The binder covers a surface built mainly from beta strands and their adjoining loops, where aromatic and aliphatic side chains lie among charged ones. The target is a DUF1850 domain-containing protein from Desmospora, possibly a single domain of it, and the binder is a helical minibinder of 89 residues.

Target sequence: MVLLLGCAWLLWPLHMLQVRDVETEEVYFRVPVEESQTVRLSWIHSIERTPWVEEYTVREKQFWLREVRVKSFGAGVDVEAAEVVNRDGWVIMRGMDRSDPALIFRYSTKAEYRLEVEGHLFNLKQRVAHHRPLQVRIETYPRFWLLIQDGGEPDENTPSTNG

Starting binder sequence: MSKLAKFLKKVFKSASNKEMPEKKYKEALKVAKKVLKNGDEDVREEAEDYIEIFKLALKRNPSANAIAMVLLRFSFFIFQYLYSKRLNQ

Folding the sequences together gives this model.
Amino acid sequence: MVLLLGCAWLLWPLHMLQVRDVETEEVYFRVPVEESQTVRLSWIHSIERTPWVEEYTVREKQFWLREVRVKSFGAGVDVEAAEVVNRDGWVIMRGMDRSDPALIFRYSTKAEYRLEVEGHLFNLKQRVAHHRPLQVRIETYPRFWLLIQDGGEPDENTPSTNG
Amino acid sequence: MSKLAKFLKKVFKSASNKEMPEKKYKEALKVAKKVLKNGDEDVREEAEDYIEIFKLALKRNPSANAIAMVLLRFSFFIFQYLYSKRLNQ
Repeated sequence: MVLLLGCAWLLWPLHMLQVRDVETEEVYFRVPVEESQTVRLSWIHSIERTPWVEEYTVREKQFWLREVRVKSFGAGVDVEAAEVVNRDGWVIMRGMDRSDPALIFRYSTKAEYRLEVEGHLFNLKQRVAHHRPLQVRIETYPRFWLLIQDGGEPDENTPSTNG
Repeated sequence: MSKLAKFLKKVFKSASNKEMPEKKYKEALKVAKKVLKNGDEDVREEAEDYIEIFKLALKRNPSANAIAMVLLRFSFFIFQYLYSKRLNQ
């Protein structure tokens, strides 16, 4: 009876958010992720040096887009899309019925890319070279995979929210 | 004003169309190369980043949904570029 419960626990699915180099297939970061957790990707645009923010919710191994925010560049943007709101210099887009299985972007140190899971910021600069193409996906493993993977995943790359 | 909203709506609808991302990526690539030719240093660098992502999407044929946000980001980049150019006339 105890062995059956132990085997069930070891086979229980564990969802891991992974940041992978699309070309080399190196996994730079791998952290557990749960349903309903928030993932945020943001960076600074080159033209106006203003932030772009994408906020997602994890659901069924998908990134469900909840909100896109961009700083207004002074042109004045009216609300004319389904849920586009102008507030305090932000253009906020909501109500998109969209999910993606992955987030893809080309890392740039100049653009100051930030990736956050539940407010914890990944240290992309430490592990990722400028211009590397990154893919963020959620992969599922049985729990025993943590016991047999080569080399422990260091926790020092877990984001910190201490400002 | 409705220009930005119409543009984003069109791009967003187009990006969510699962059947023809290849044509959209090829079209976006042409526009990015034009920006690369005519833009300032920082603008050209960002255009290069989009060019490389579009080339990767065409080569590997990754999930169309995974690339759709790149089209939205690119569309806003192009809108900013064109708006910036208008102000400098």

All structures and judgements of binding here come from computation, and none has been measured. In each round, a script mutates the best design so far, called the parent. Every mutation is in the binder, and a variant replaces the parent only if it is predicted to bind better.

Round 1 combines K24->E, F76->Q and Y83->L, following which the target is predicted to be bound worse than by the parent. Binder F76, in helix 4, rests against target H45, W52, V70 and F73. Glutamine keeps W52 and F73 and hydrogen-bonds to the backbone of target S72, but the pose shifts. Binder position 83 leaves target F73, while position 24, in helix 2, has no stable contact either way. The loss cannot be assigned to one mutation.

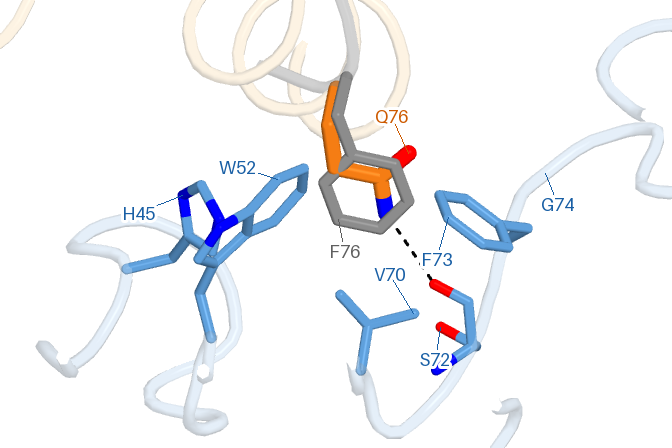
F76->Q beside target H45, W52, V70, S72 and F73, with the old side chain gray, the new one orange and target residues blue. The close-ups each come from a single predicted structure, whose polar contacts are dashed; the description keeps to bonds found in a majority of the models.

In round 2, the variant with I67->Y, R73->Y and F79->V is predicted to associate far less readily than the parent. No reliable pose emerges. Of these helix 4 residues, only R73 is closely engaged: it lies against target W43 and W52, forms a salt bridge with E54 and hydrogen-bonds to the backbone of I104. Tyrosine lacks the charge for that bridge, a plausible cause, although the other mutations may contribute.

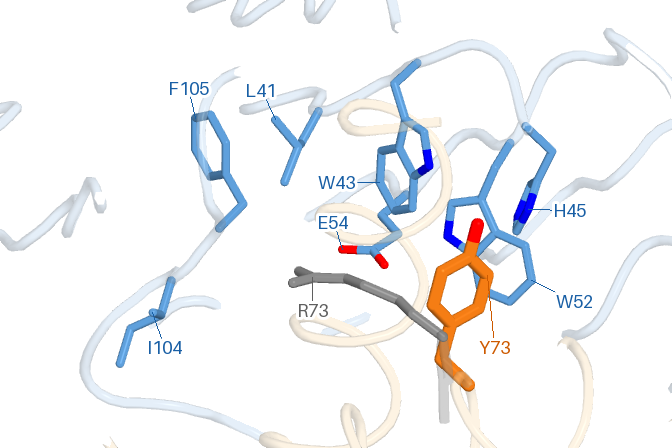
R73->Y, laid onto the parent's pose, near target W43, W52, E54 and I104.

Round 3 brings F12->Y, D42->S and F76->E, together classed as reducing predicted affinity. In helix 1, binder position 12 moves from target M96 to V77 and D78, hydrogen-bonding to the latter. Serine at 42, in helix 3, gives up a salt bridge with target K110. Glutamate at 76 retains target H45 and W52 but loses V70 and F73, and the pose shifts. Either the missing bridge or a charge on a largely nonpolar patch could be responsible.

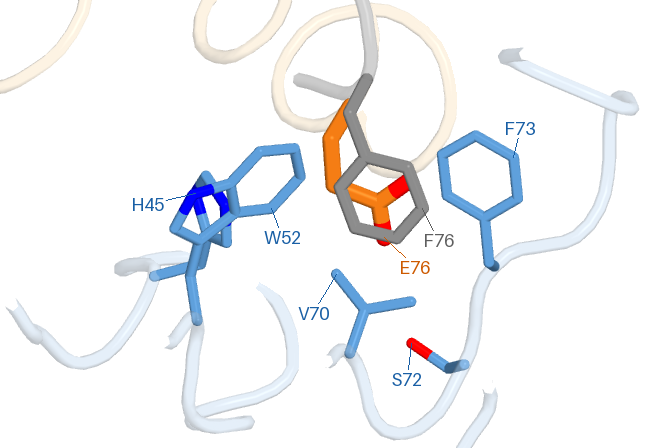
F76->E with target H45, W52, V70 and F73.

Under D49->E in round 4, interaction with the target is predicted to be disfavoured. Binder D49, in helix 3, forms a salt bridge with target R106. Glutamate still touches R106 but trades the bridge for a hydrogen bond to target S108. Since the charge is unchanged, the extra methylene probably carries the carboxylate past its best position.

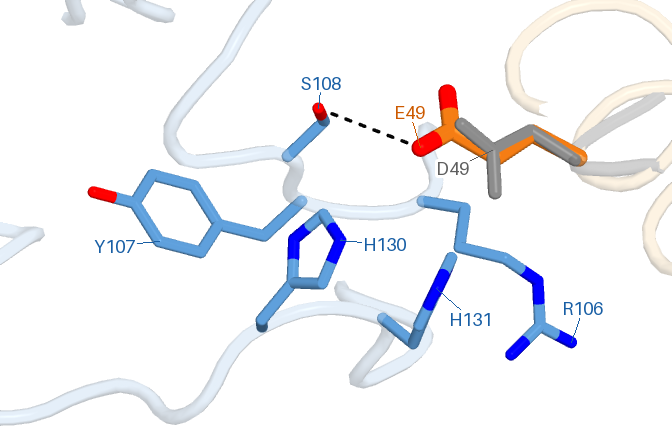
D49->E with target R106, S108 and H131.

Following I53->V, L56->A and N65->D in round 5, the target is expected to be bound about as well as by the parent, which is retained. In helix 3, valine at 53 keeps target R106 but loses I104, F105 and P133, and alanine at 56 no longer reaches target V22 or P133. Binder position 65, in helix 4, exchanges contact with target D100 for a backbone hydrogen bond with R98. The lost packing may matter little, or the new bond may offset it.

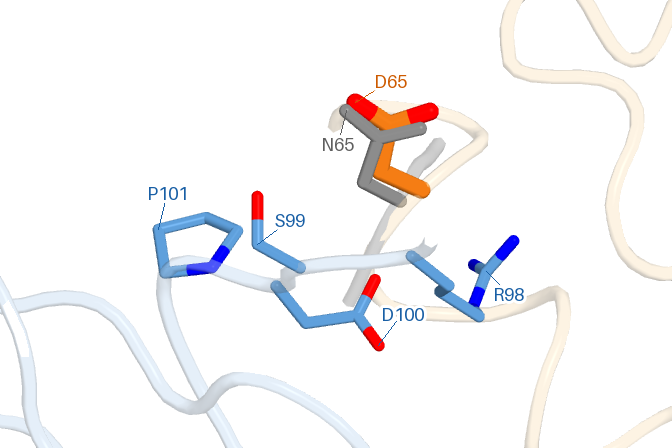
N65->D with target R98, S99 and D100.

Round 6 tests Y83->L alone, and the variant is predicted to associate about as readily as the parent. Leucine, late in helix 4, loses the tyrosine's contact with target F73, while binder F79 picks up target V77. The ring appears dispensable, which suggests that the loss in round 1 involves the other mutations.

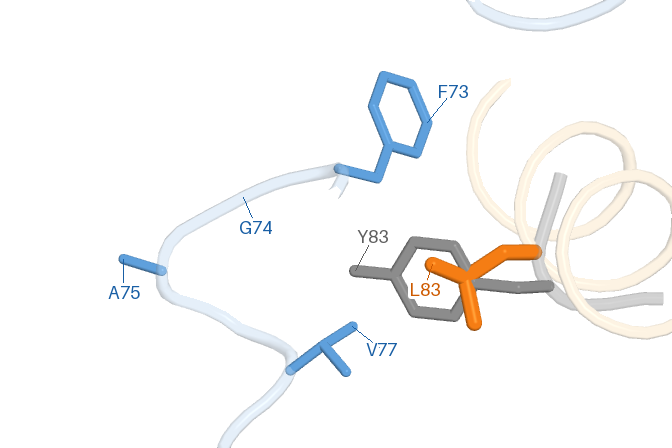
Y83->L with target F73, G74, A75 and V77.

Round 7 introduces E46->K, L72->I and R73->L, a set computed to be strongly affinity-reducing. The complex cannot be modelled with confidence. In the parent, binder E46 in helix 3 hydrogen-bonds to target S46, and binder L72 in helix 4 leans on target W52. Lysine reverses the charge at 46, while leucine at 73 can supply none of the arginine's polar bonds. The replacement of R73 is shared with round 2, but again is not isolated.

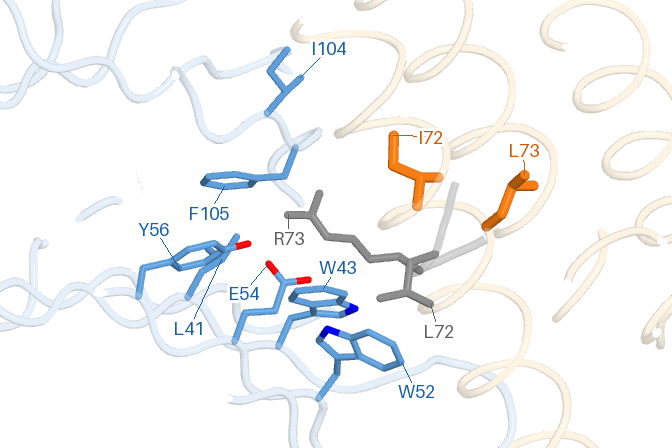
R73->L and L72->I, laid onto the parent's pose, near target W43, W52, E54 and I104.

With M69->F in round 8, the modelled interaction is disfavoured. Binder M69, in helix 4, sits against target E54 and L65. Phenylalanine keeps L65, leaves E54 and reaches target Y56, R98, S99 and D100. Broader contact brings no benefit, perhaps because a rigid ring fits this partly charged site less well than a slim, flexible, neutral chain.

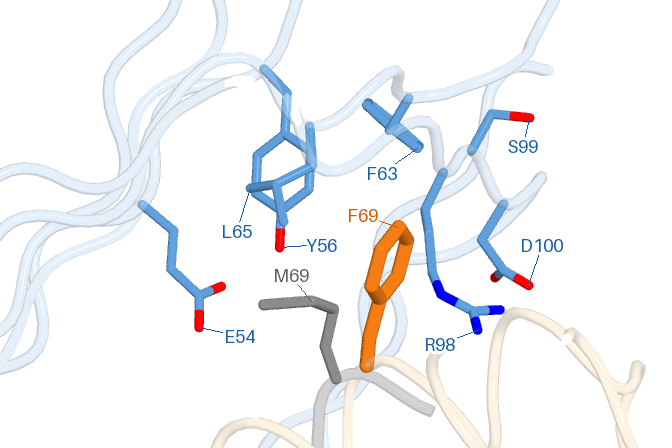
M69->F with target E54, Y56, L65, R98 and D100.

After P62->Y in round 9, the target is predicted to be bound better than by the parent. Binder P62, in the loop before helix 4, has no lasting contact. Tyrosine lies against target A102 and I104 and hydrogen-bonds to Q135, and nearby binder R60 gains a hydrogen bond to the backbone of target V22. A ring with a polar tip seems well matched to nonpolar surface bordered by an amide. This variant becomes the parent.

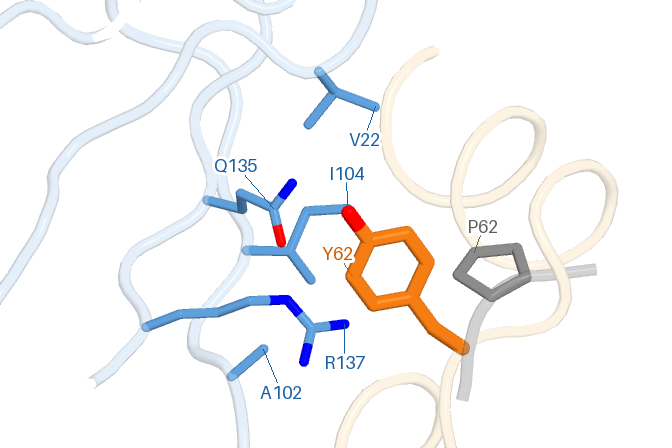
P62->Y with target A102, I104 and Q135.

In round 10, the variant carrying D49->E, R73->M and Q80->K is expected to associate far less readily than the new parent. It has no dependable pose. Methionine is long like arginine but cannot pair with target E54, and lysine adds a charge where binder Q80, in helix 4, meets target I47 and F73. D49->E is already unfavourable by itself in round 4, so several penalties may be adding up.

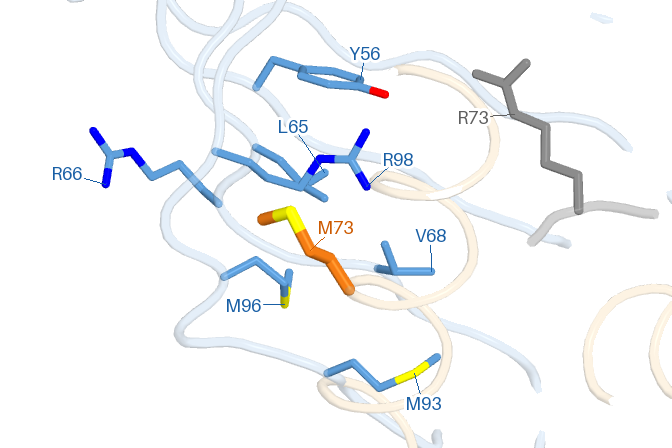
R73->M, laid onto the parent's pose, with target Y56, L65, V68, M93 and R98.

Round 11 makes the single mutation K13->E, which is computed to be affinity-neutral. Neither side chain at this helix 1 position holds a consistent contact with the target, which probably explains why reversing the charge is tolerated. The parent keeps its lysine.

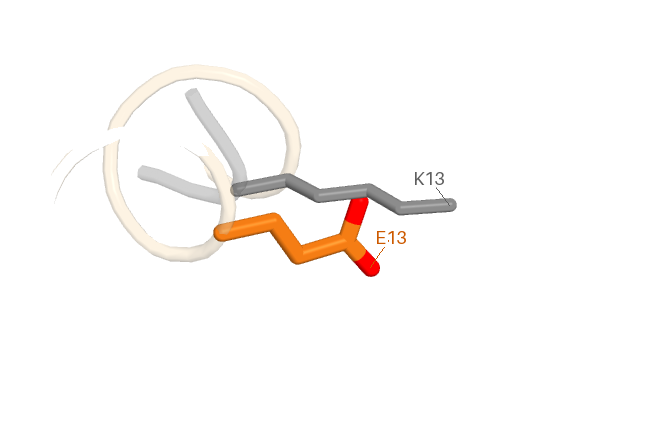
K13->E, with no target residue near enough to be drawn.

Under Y50->F, M69->Q and R73->T in round 12, interaction is predicted to be strongly disfavoured. The pose is left unresolved. Phenylalanine lacks the hydroxyl through which binder Y50, in helix 3, hydrogen-bonds to target W43. Glutamine makes position 69 more polar, and threonine is short and uncharged where arginine pairs with target E54. The collapse matches the other R73 replacements, though the mutations cannot be separated.

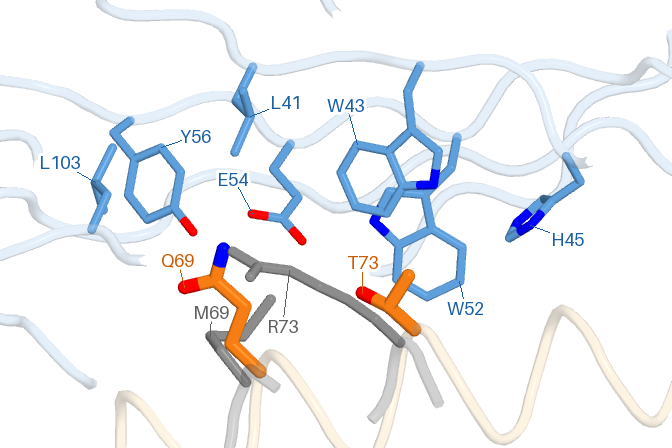
R73->T and M69->Q, laid onto the parent's pose, near target W43, W52, E54 and Y56.

Following L8->F, M69->E and F76->S in round 13, the target is predicted to be bound far worse than by the parent. Binder position 8, in helix 1, moves from target M93 to V77, and serine at 76 keeps only target W52. Glutamate at 69 gains a salt bridge with target R98, but loses L65, stays against E54 and comes close to D100. Repulsion from these acidic residues may outweigh the bridge, and the reduced packing at 76 may add to the cost.

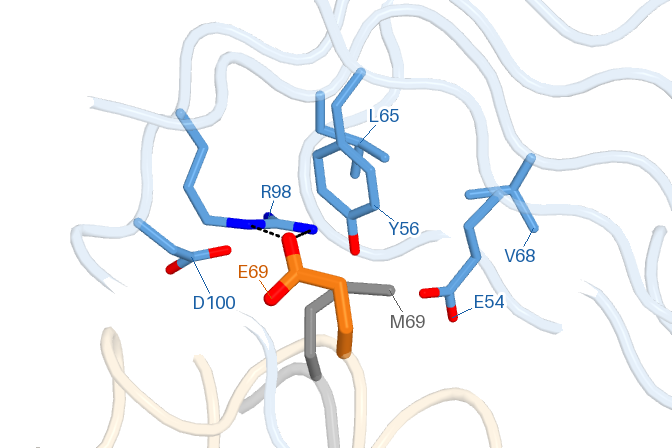
M69->E with target E54, L65, R98 and D100.

Round 14 tests F76->T, and the variant is modelled as associating about as readily as the parent. Threonine loses target H45 and V70, keeps W52 and adds V77, while binder K9 gains a salt bridge with target D78. An aromatic ring is therefore not essential in these models. Threonine's methyl group may preserve enough nonpolar contact, but glutamine, glutamate and serine appear only in combinations, so the comparison is uncertain. The parent stands.

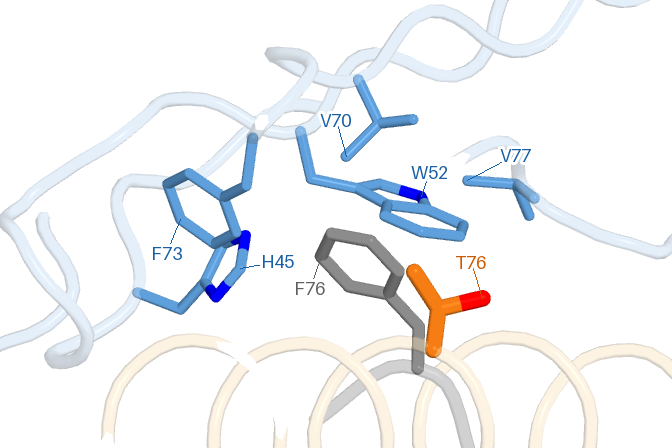
F76->T with target H45, W52, V70 and V77.

Round 15 returns to Y83->L, now alongside binder Y62, and the mutation is neutral for predicted affinity. Tyrosine touches target A75 in this parent, whereas leucine only grazes F73 and A75. As in round 6, the position appears peripheral, and the mutation is not kept.

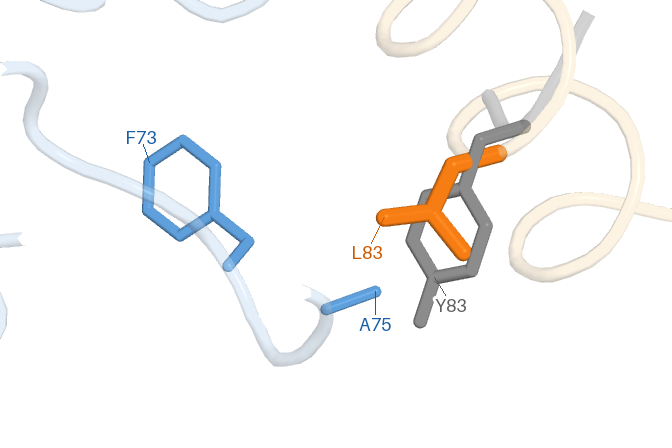
Y83->L with target F73 and A75.

With F12->R in round 16, interaction is expected to be essentially unaffected. Binder F12 rests on target L65, M96 and R98 in this parent. Arginine abandons them and hydrogen-bonds to the backbone of target D78, whose side chain gains a salt bridge with binder K9. Polar contacts may be compensating for the lost packing, and the parent is unchanged.

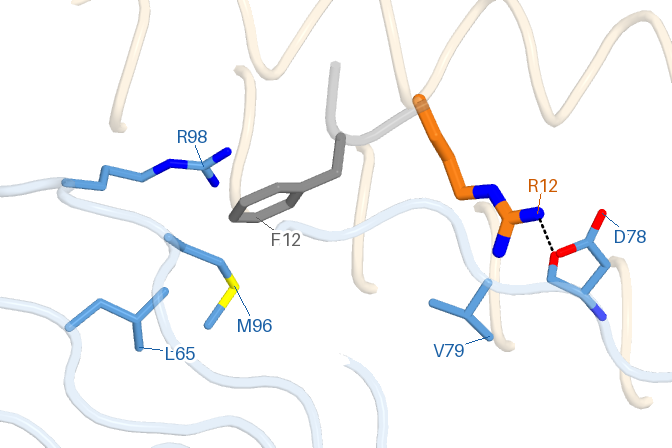
F12->R with target L65, D78, M96 and R98.

Following E46->Q, A66->V and L72->F in round 17, the target is predicted to be bound better than by the parent. Glutamine at 46 keeps the hydrogen bonds to target S46 and adds one to the backbone of I44, plausibly because an amide can donate as well as accept. In helix 4, valine at 66 lies against target P101, A102 and I104, where alanine makes a backbone hydrogen bond with D100. Phenylalanine at 72 extends from target W52 to V68, V79 and M93. Better coverage of nonpolar surface is a reasonable explanation, but no single mutation can be credited. The set is carried forward.

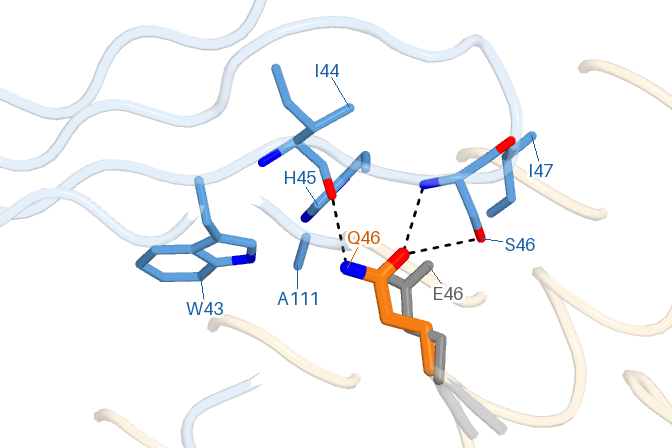
E46->Q with target I44, H45 and S46.

The best design overall carries E46->Q, P62->Y, A66->V and L72->F. It is predicted to bind far better than the starting design, with a confidently modelled interface.

Final binder sequence: MSKLAKFLKKVFKSASNKEMPEKKYKEALKVAKKVLKNGDEDVREQAEDYIEIFKLALKRNYSANVIAMVLFRFSFFIFQYLYSKRLNQ

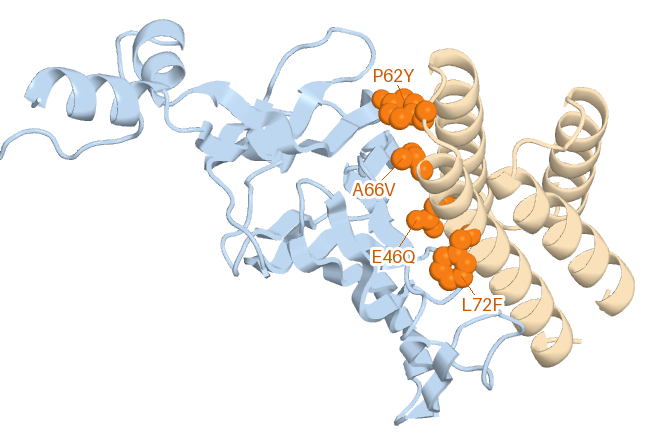
The final complex, with the target pale blue, the binder pale orange and the side chains that differ from the start as orange spheres.

The predictions favour a binder that engages this target chiefly through helices 3 and 4. Arginine at binder position 73 appears central, lying against target W43 and W52 and pairing with E54. Every variant without it loses a reliable pose, though each also carries other mutations. Aspartate is preferred to glutamate at 49, opposite target R106, and methionine to phenylalanine at 69, against target E54, L65 and R98.

Around this core, the clearest predicted gain comes from tyrosine at binder position 62, which covers target I104 and bonds to Q135. A neutral amide at 46, a branched nonpolar residue at 66 and an aromatic ring at 72 are favoured as a group. Binder positions 12, 13, 76 and 83 tolerate at least some replacements, as does the combined trimming of 53 and 56 alongside N65->D. The models argue against removing the arginine at 73, lengthening the acid at 49 or placing a ring at 69, and, less firmly, against a negative charge at 69 or 76.